# Redesigning a minibinder against myoglobin

The target is myoglobin: MGLSDQEWQQVLTIWGKVESDIAGHGHAILMRLFQDHPETLDRFEKFKGLTTPEQMKASEELKKHGVTVLTQLGKILKQKGKHEAELKPLAQTHATKHKIPVKYLEFISEVIIKVIAEKHSADFGADSQAAMKKALELFRNDMASKYKEFGFQG

The starting binder is: MSEYSRENRDQLFDQVDELSDNADEVKAALDEAFDLADDIERNGEGTLQDVAEAFERAADVAEGDAVPMLIAMNAYLVLTYLARLRQ

Structure prediction before any mutation:
Amino acid sequence: MGLSDQEWQQVLTIWGKVESDIAGHGHAILMRLFQDHPETLDRFEKFKGLTTPEQMKASEELKKHGVTVLTQLGKILKQKGKHEAELKPLAQTHATKHKIPVKYLEFISEVIIKVIAEKHSADFGADSQAAMKKALELFRNDMASKYKEFGFQG
Amino acid sequence: MSEYSRENRDQLFDQVDELSDNADEVKAALDEAFDLADDIERNGEGTLQDVAEAFERAADVAEGDAVPMLIAMNAYLVLTYLARLRQ
């Protein structure tokens, strides 16, 4: 179940605005993630000491991490869901026991929409927010499917 | 290795260094995965399944939740790229 061409266009249009300052958006997203879901901070060894907003704002390492996450996500979104059929035969086997918490993926998706809506309120209306939510859910579901196929516990 | 793959690798390695206590072990496992990907890209040798399994092994040695997630996102990008080249 994918997005329509119009929905993908809405996603990529707002993502273009994110790309005008990817470091600023990524930084804000990670700060908001740690504020809204402080339990996630425990999973980031290097960032555990950032206990105040001032420390988070000053952290160049957090900003760099945000750039990496959003750069990877942008590349995924630009595939527009086309890769699933191509990877299906390749994702059949394996038995890893390690976890990527499903809640972390859900939390960051929620926060991404909140932060973009705050920064681009005039350009990120209800239809665009719904389209982005669908795109992030598609990615999350595809990752969860790969978890099961690769033996990850989600 | 293409500039796309090298850029992705460098970004991932930087994050592993920043987020992981066992970064050297994780990067060694990732080196294997990227070497296999490079063999497919440059020589047509190997399988996408071998590459996927190598990324899984790297995720197995990684600590926490963020590093395995970054590895899985990177594996997704690499495998998608390689699958497209084979078309």

None of these binders has been made or tested, so every structure and binding outcome is a computed prediction.

## Round 1: p.Arg84Glu

The p.Arg84Glu variant, altered in helix 4, is predicted to be a better binder than the starting design. Arg84 only grazes target Gln79 and Glu86, while the new glutamate sits near the like charge of Glu86, so local contacts don't explain the gain. This variant becomes the incumbent.

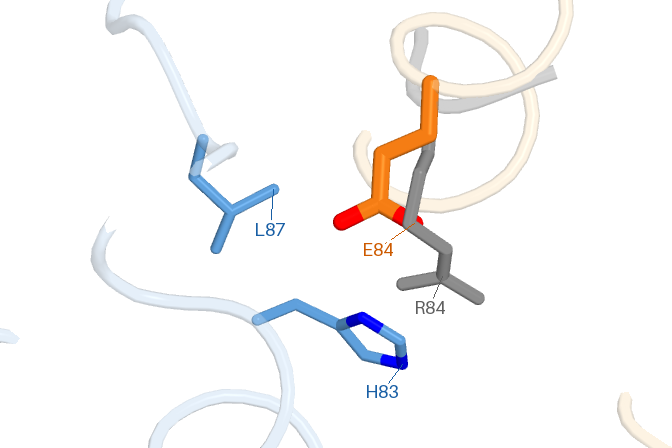
Replacement p.Arg84Glu near target His83 and Leu87, with the old binder overlaid on the new pose (old side chain gray, new orange, target residues blue). In every panel, a dashed line is a polar contact in that particular model; only those that persist from model to model count as bonds in the text.

## Round 2: p.Glu56Asp and p.Pro68Ala

Should p.Glu56Asp and p.Pro68Ala be adopted, myoglobin is expected to be held about as tightly. In helix 3, position 56 trades glancing contacts around target His98 for one with Tyr147. In helix 4, position 68 still skims target Ile100. Little seems at stake, and the incumbent stays.

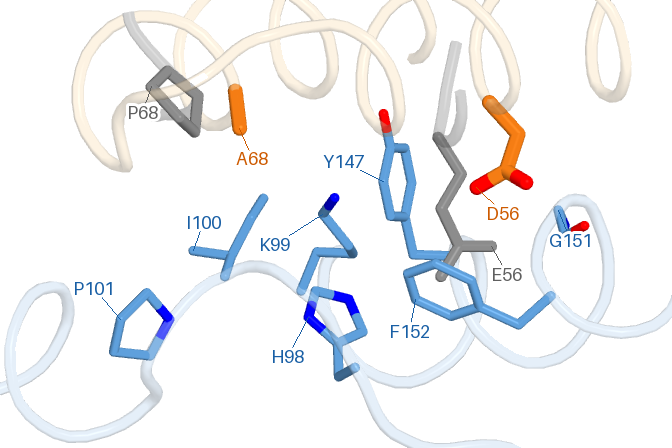
Replacements p.Glu56Asp and p.Pro68Ala, with target His98, Lys99, Ile100 and Tyr147.

## Round 3: p.Leu12Thr

The takeaway for p.Leu12Thr is that predicted binding deteriorates sharply. Leu12, in helix 1, has no lasting contact with myoglobin, and the variant cannot be placed reliably. Threonine, more polar and a poorer helix former, may weaken the binder's own fold. Leucine stays.

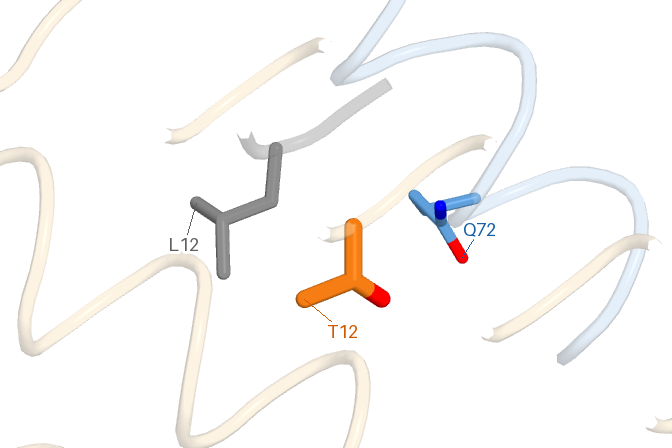
Replacement p.Leu12Thr, with target Gln72.

## Round 4: p.Pro68Ala

Alone, p.Pro68Ala should, by prediction, bind about as well as the incumbent. Pro68 brushes target Lys99, Ile100 and Pro101, and alanine makes no persistent contact. The proline ring appears dispensable, but the replacement is not carried forward here.

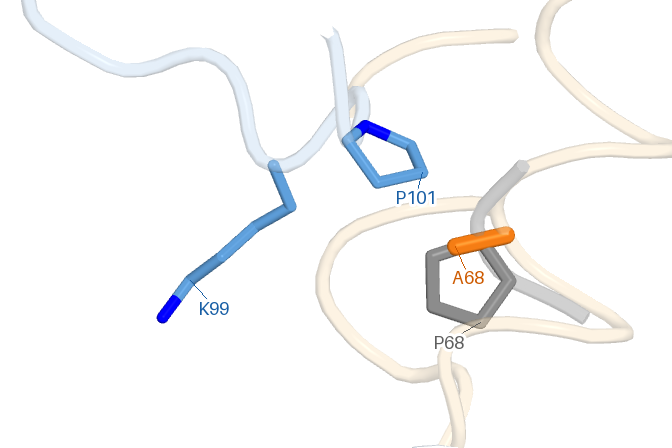
Replacement p.Pro68Ala, with target Lys99 and Pro101.

## Round 5: p.Ala59Asp and p.Met69Phe

The variant with p.Ala59Asp and p.Met69Phe is modelled as roughly as good a binder as the incumbent. Asp59, in helix 3, just reaches target Lys99. In helix 4, Phe69 keeps methionine's contacts with target Tyr104 and Leu105 but exchanges Val69 for Phe139, while binder Tyr76 loses its hydrogen bond to target Asp142. Gains and losses may cancel, and neither replacement is kept.

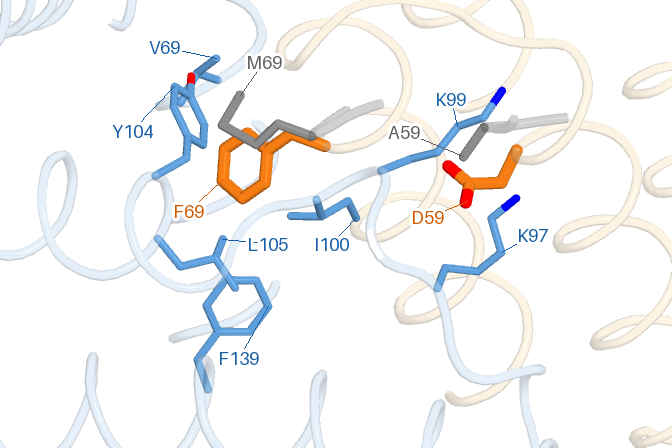
Replacements p.Met69Phe and p.Ala59Asp, with target Val69, Lys99, Tyr104, Leu105 and Phe139.

## Round 6: p.Leu12Arg, p.Leu19His, p.Asp21Ser and p.Leu48Ile

With p.Leu12Arg, p.Leu19His, p.Asp21Ser and p.Leu48Ile, the target is predicted to be held far more weakly. In the incumbent, Leu19 of helix 1 rests against target Lys46, Phe47 and His65, loop residue Asp21 pairs with that lysine, and Leu48 of helix 3 meets target Phe150. The variant gives no trustworthy complex. Making two leucines polar is a plausible cause, though nothing is isolated, and all four are dropped.

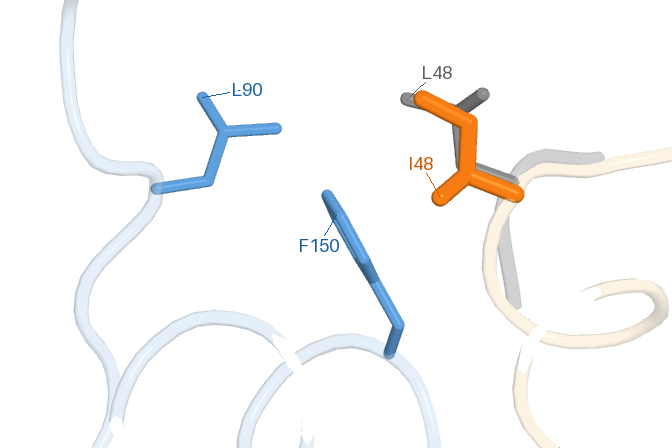
Replacement p.Leu48Ile, with target Leu90 and Phe150 and the variant superposed on the earlier pose.

## Round 7: p.Met73Gln

For p.Met73Gln, computed binding falls steeply. Met73, in helix 4, lies against target Gln72, Leu73 and Ile76. No dependable arrangement emerges for glutamine, whose amide is probably too polar for this largely greasy patch despite its similar length. Methionine stays.

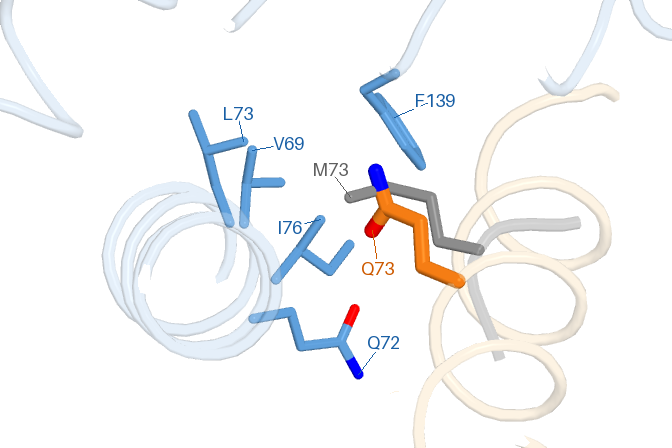
Replacement p.Met73Gln, with target Gln72, Leu73, Ile76 and Phe139.

## Round 8: p.Asn8Asp, p.Leu19Tyr, p.Leu48His and p.Asp50Pro

The variant combining p.Asn8Asp, p.Leu19Tyr, p.Leu48His and p.Asp50Pro is expected to bind far less tightly than the incumbent. It alters Asn8, which hydrogen-bonds from helix 1 to target Lys75, along with two packing leucines. Binder Asp50 has no steady partner on myoglobin, but proline could break helix 3. With the variant's placement uncertain, these explanations remain guesses, and the set is discarded.

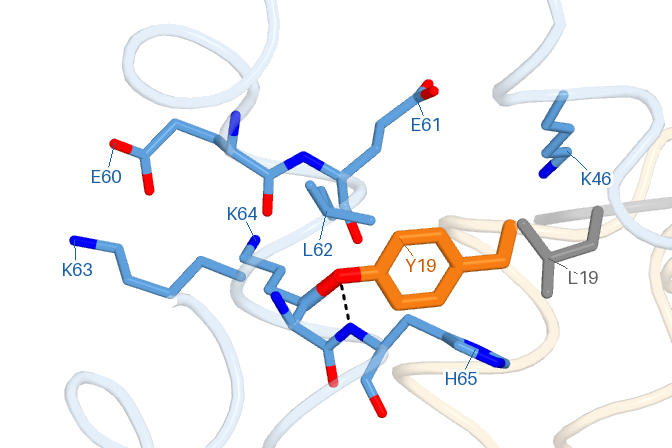
Replacement p.Leu19Tyr, with target Lys46, Glu61, Lys64 and His65.

## Round 9: p.Ala66Leu

The p.Ala66Leu variant is predicted to be a far worse binder than the incumbent. Ala66, early in helix 4, sits against target Phe44. Leucine yields no convincing pose, perhaps because its bulk exceeds the available room, and it is rejected.

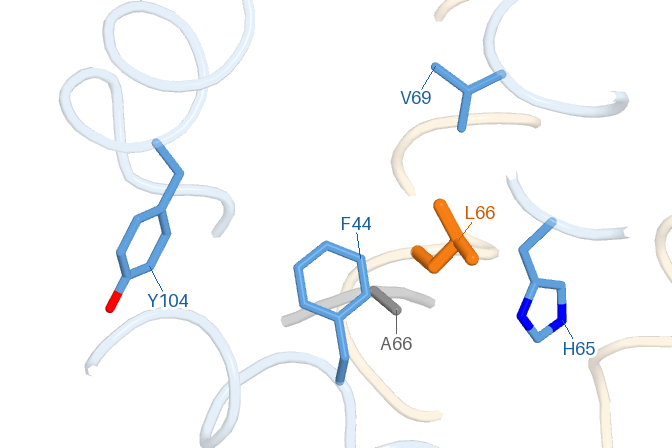
Replacement p.Ala66Leu, with target Phe44, His65, Val69 and Tyr104.

## Round 10: p.Gln49Glu, p.Glu56Asp, p.Ala59Asp and p.Met69Leu

Adopt p.Gln49Glu, p.Glu56Asp, p.Ala59Asp and p.Met69Leu, and the modelled grip on myoglobin tightens. Along helix 3, position 49 moves from target Phe150 to Leu90 and His94, Asp56 settles against the same histidine, and Asp59 meets target Lys99. Leu69 retains target Val69 and Tyr104 but loses Leu105.

Acidic side chains plausibly suit this histidine- and lysine-rich stretch. Both aspartates appeared earlier in neutral pairs, however, so credit belongs to the combination, which becomes the incumbent.

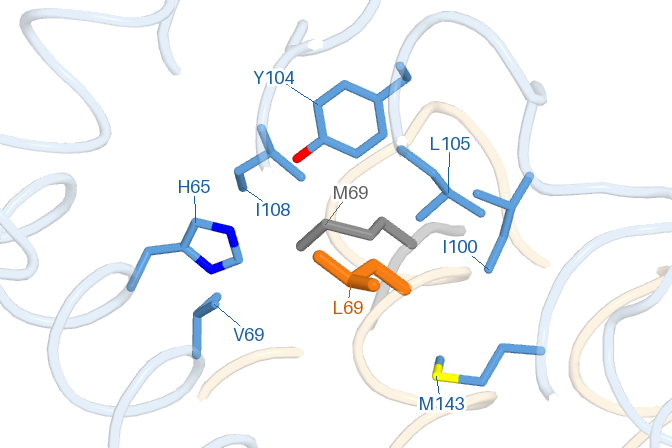
Replacement p.Met69Leu, with target Val69, Ile100, Tyr104 and Leu105.

## Round 11: p.Ala66Asp and p.Pro68Ala

The upshot of p.Ala66Asp with p.Pro68Ala is that predicted binding improves. Asp66 keeps alanine's contacts with target Phe44 and His65, and position 68 shifts from target Lys99 to Ile100. Farther along, binder Tyr76 gains target Leu87, Phe139 and Met143, suggesting that helix 4 seats better. Ala68 alone was neutral on an earlier background, which points to Asp66 or the pairing. Both are carried forward.

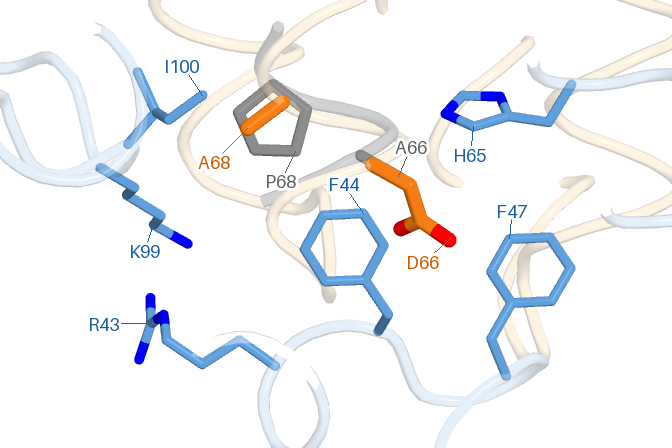
Replacements p.Ala66Asp and p.Pro68Ala, with target Phe44, His65, Lys99 and Ile100.

## Round 12: p.Asn8Met, p.Asp59Lys, p.Tyr76Arg and p.Glu84His

A binder carrying p.Asn8Met, p.Asp59Lys, p.Tyr76Arg and p.Glu84His is computed to bind far less tightly than the incumbent. It adopts a different pose. Met8 loses the hydrogen bond to target Lys75, His84 loses the salt bridge to target Lys82, and Lys59 bonds to the backbone of target Gln35 instead of Lys99.

Arg76 leaves tyrosine's mostly hydrophobic site for target Pro38, Leu41 and Asp42. Burying a charge in the old site would probably be costly, but any of the four could contribute. The incumbent stands.

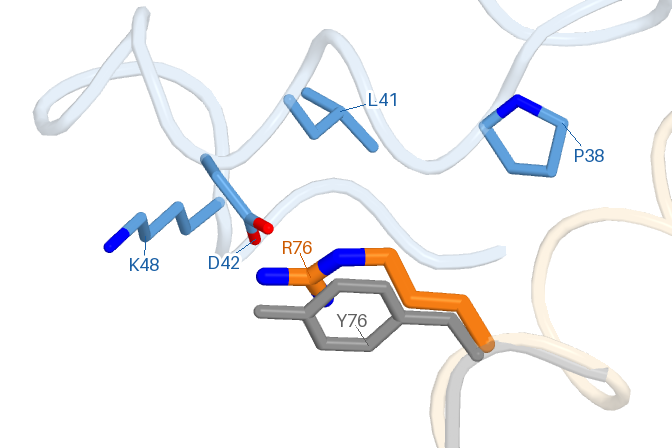
Replacement p.Tyr76Arg, with target Pro38, Leu41, Asp42 and Lys48 and the old binder overlaid on the new pose.

## Round 13: p.Tyr76Trp

The p.Tyr76Trp variant is predicted to be a far better binder than the incumbent. Tryptophan, in helix 4, keeps the packing against target Ile76, Leu87, Asp142 and Met143, trades target Phe139 for target Glu84, and hydrogen-bonds to Gln79 instead of Asp142. The broader indole probably fills the site more fully while still offering a hydrogen-bond donor. Binder Gln87 also gains a hydrogen bond to target Glu86. This is the new incumbent.

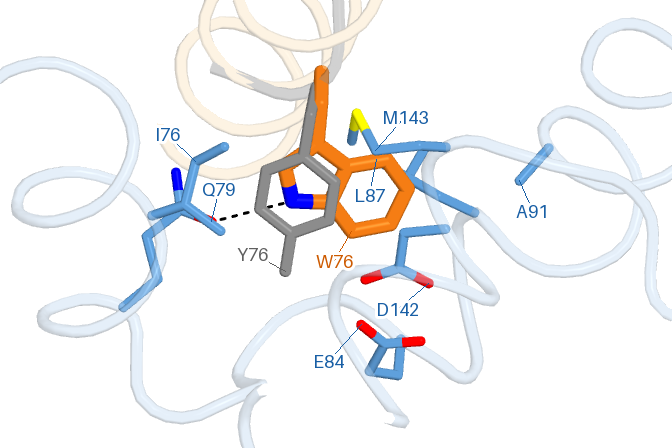
Replacement p.Tyr76Trp, with target Ile76, Gln79, Leu87, Asp142 and Met143.

## Round 14: p.Leu69Ser and p.Leu79Trp

Should p.Leu69Ser and p.Leu79Trp enter helix 4, myoglobin is expected to be held far more weakly. Ser69 keeps target Tyr104 but loses Val69 and Ile100, Trp79 leaves target Leu90 for Lys146 and Phe150, and the pose shifts. Lost hydrophobic packing, added bulk or both may be responsible. Neither is kept.

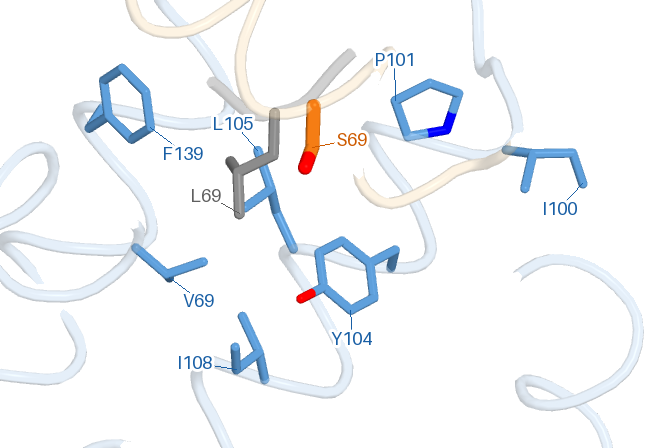
Replacement p.Leu69Ser, with target Val69, Ile100 and Tyr104.

## Round 15: p.Asp56Leu

The takeaway for p.Asp56Leu is a large drop in predicted binding. Asp56 hydrogen-bonds to target His94 and lies against Lys97. Leucine cannot make that bond and contacts target His98 and Tyr147 instead, while binder Ala52 loses target Leu90 and His94. The short polar side chain seems to help seat helix 3 in this design, and it stays.

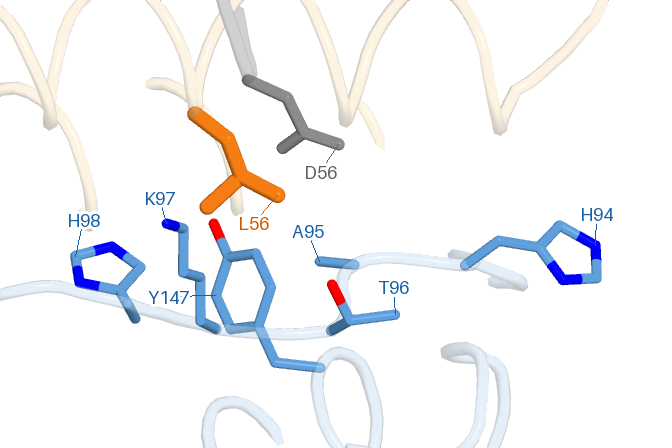
Replacement p.Asp56Leu, with target His94, Lys97, His98 and Tyr147.

## Round 16: p.Asp66Ala and p.Glu84Arg

With the reversions p.Asp66Ala and p.Glu84Arg, the design is expected to bind less tightly than the incumbent. Ala66 still touches target Phe44 and His65, but Arg84 gives up the salt bridge to target Lys82 and the contact with His83. That loss is the more visible explanation, although this round does not separate the replacements. The incumbent is unchanged.

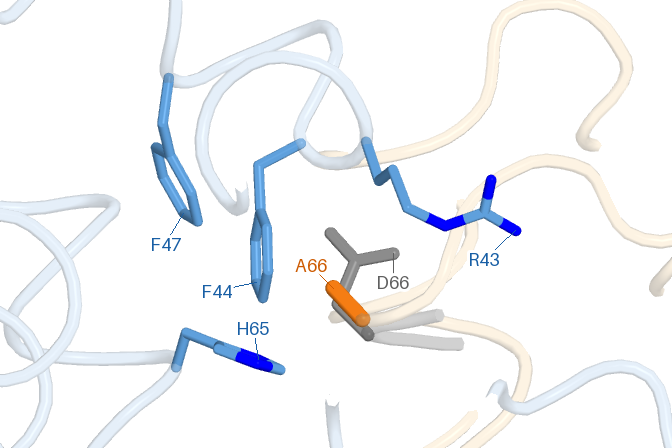
Replacement p.Asp66Ala, with target Arg43, Phe44, Phe47 and His65.

## Round 17: p.Gln15Ala, p.Ala72Asp, p.Trp76Tyr and p.Glu84Arg

The variant with p.Gln15Ala, p.Ala72Asp, p.Trp76Tyr and p.Glu84Arg is modelled as a far worse binder than the incumbent. Ala15, in helix 1, loses glutamine's hydrogen bond to target His65. Asp72 puts a charge where helix 4 met target Met143, though it pairs with target Lys146. Tyr76 loses target Leu87 and bonds to Lys80 instead of Gln79, and Arg84 pairs with target Glu84 rather than Lys82. The new salt bridges apparently fail to offset the combined losses, and the set is dropped.

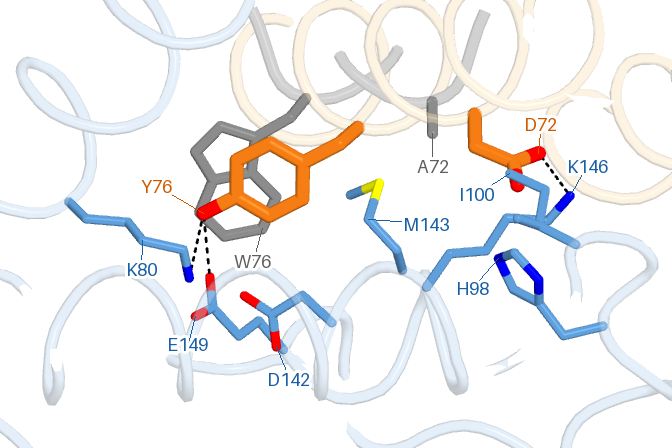
Replacements p.Trp76Tyr and p.Ala72Asp, with target Lys80, Ile100, Asp142, Met143 and Lys146.

## The resulting design

The best design is the round 13 variant, predicted to bind far better than the start, with a confidently modelled interface. It carries p.Gln49Glu, p.Glu56Asp, p.Ala59Asp, p.Ala66Asp, p.Pro68Ala, p.Met69Leu, p.Tyr76Trp and p.Arg84Glu.

Its sequence is: MSEYSRENRDQLFDQVDELSDNADEVKAALDEAFDLADDIERNGEGTLEDVAEAFDRADDVAEGDDVALLIAMNAWLVLTYLAELRQ

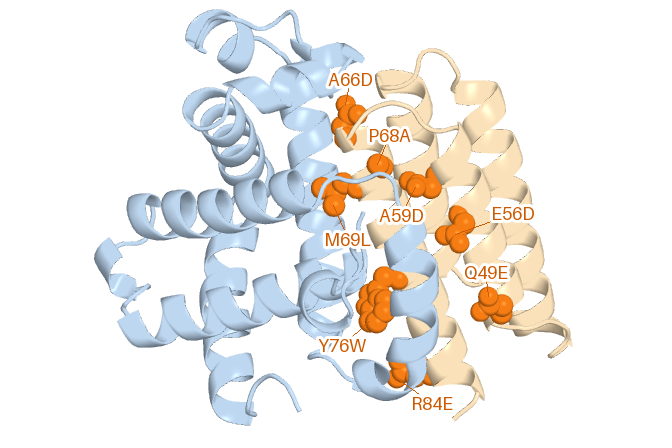
The whole final complex, with myoglobin pale blue, the binder pale orange and side chains that differ from the start as orange spheres.

## What myoglobin wants from a binder

The predictions favor a hydrophobic face on helix 4. Its best-supported members are Trp76, against target Ile76, Leu87 and Met143, and Met73, against target Val69, Ile76 and Phe139. Binder leucines 69, 70, 77 and 79 extend that face.

Around it, they favor polar and acidic side chains: Asp56 at target His94, Asp59 at target Lys99, and Glu84 at target Lys82. Helix 1 adds hydrogen bonds from Asn8 and Gln15 and packing from Leu19, although these three, like Asp59 and Asp66, were changed only in combinations.

They disfavor glutamine at binder position 73, leucine at 56 or 66, and threonine in place of Leu12, even though that leucine has no steady target contact. With less certainty, because the replacements came in groups, they also argue against serine at 69, arginine at 76 and proline within helix 3.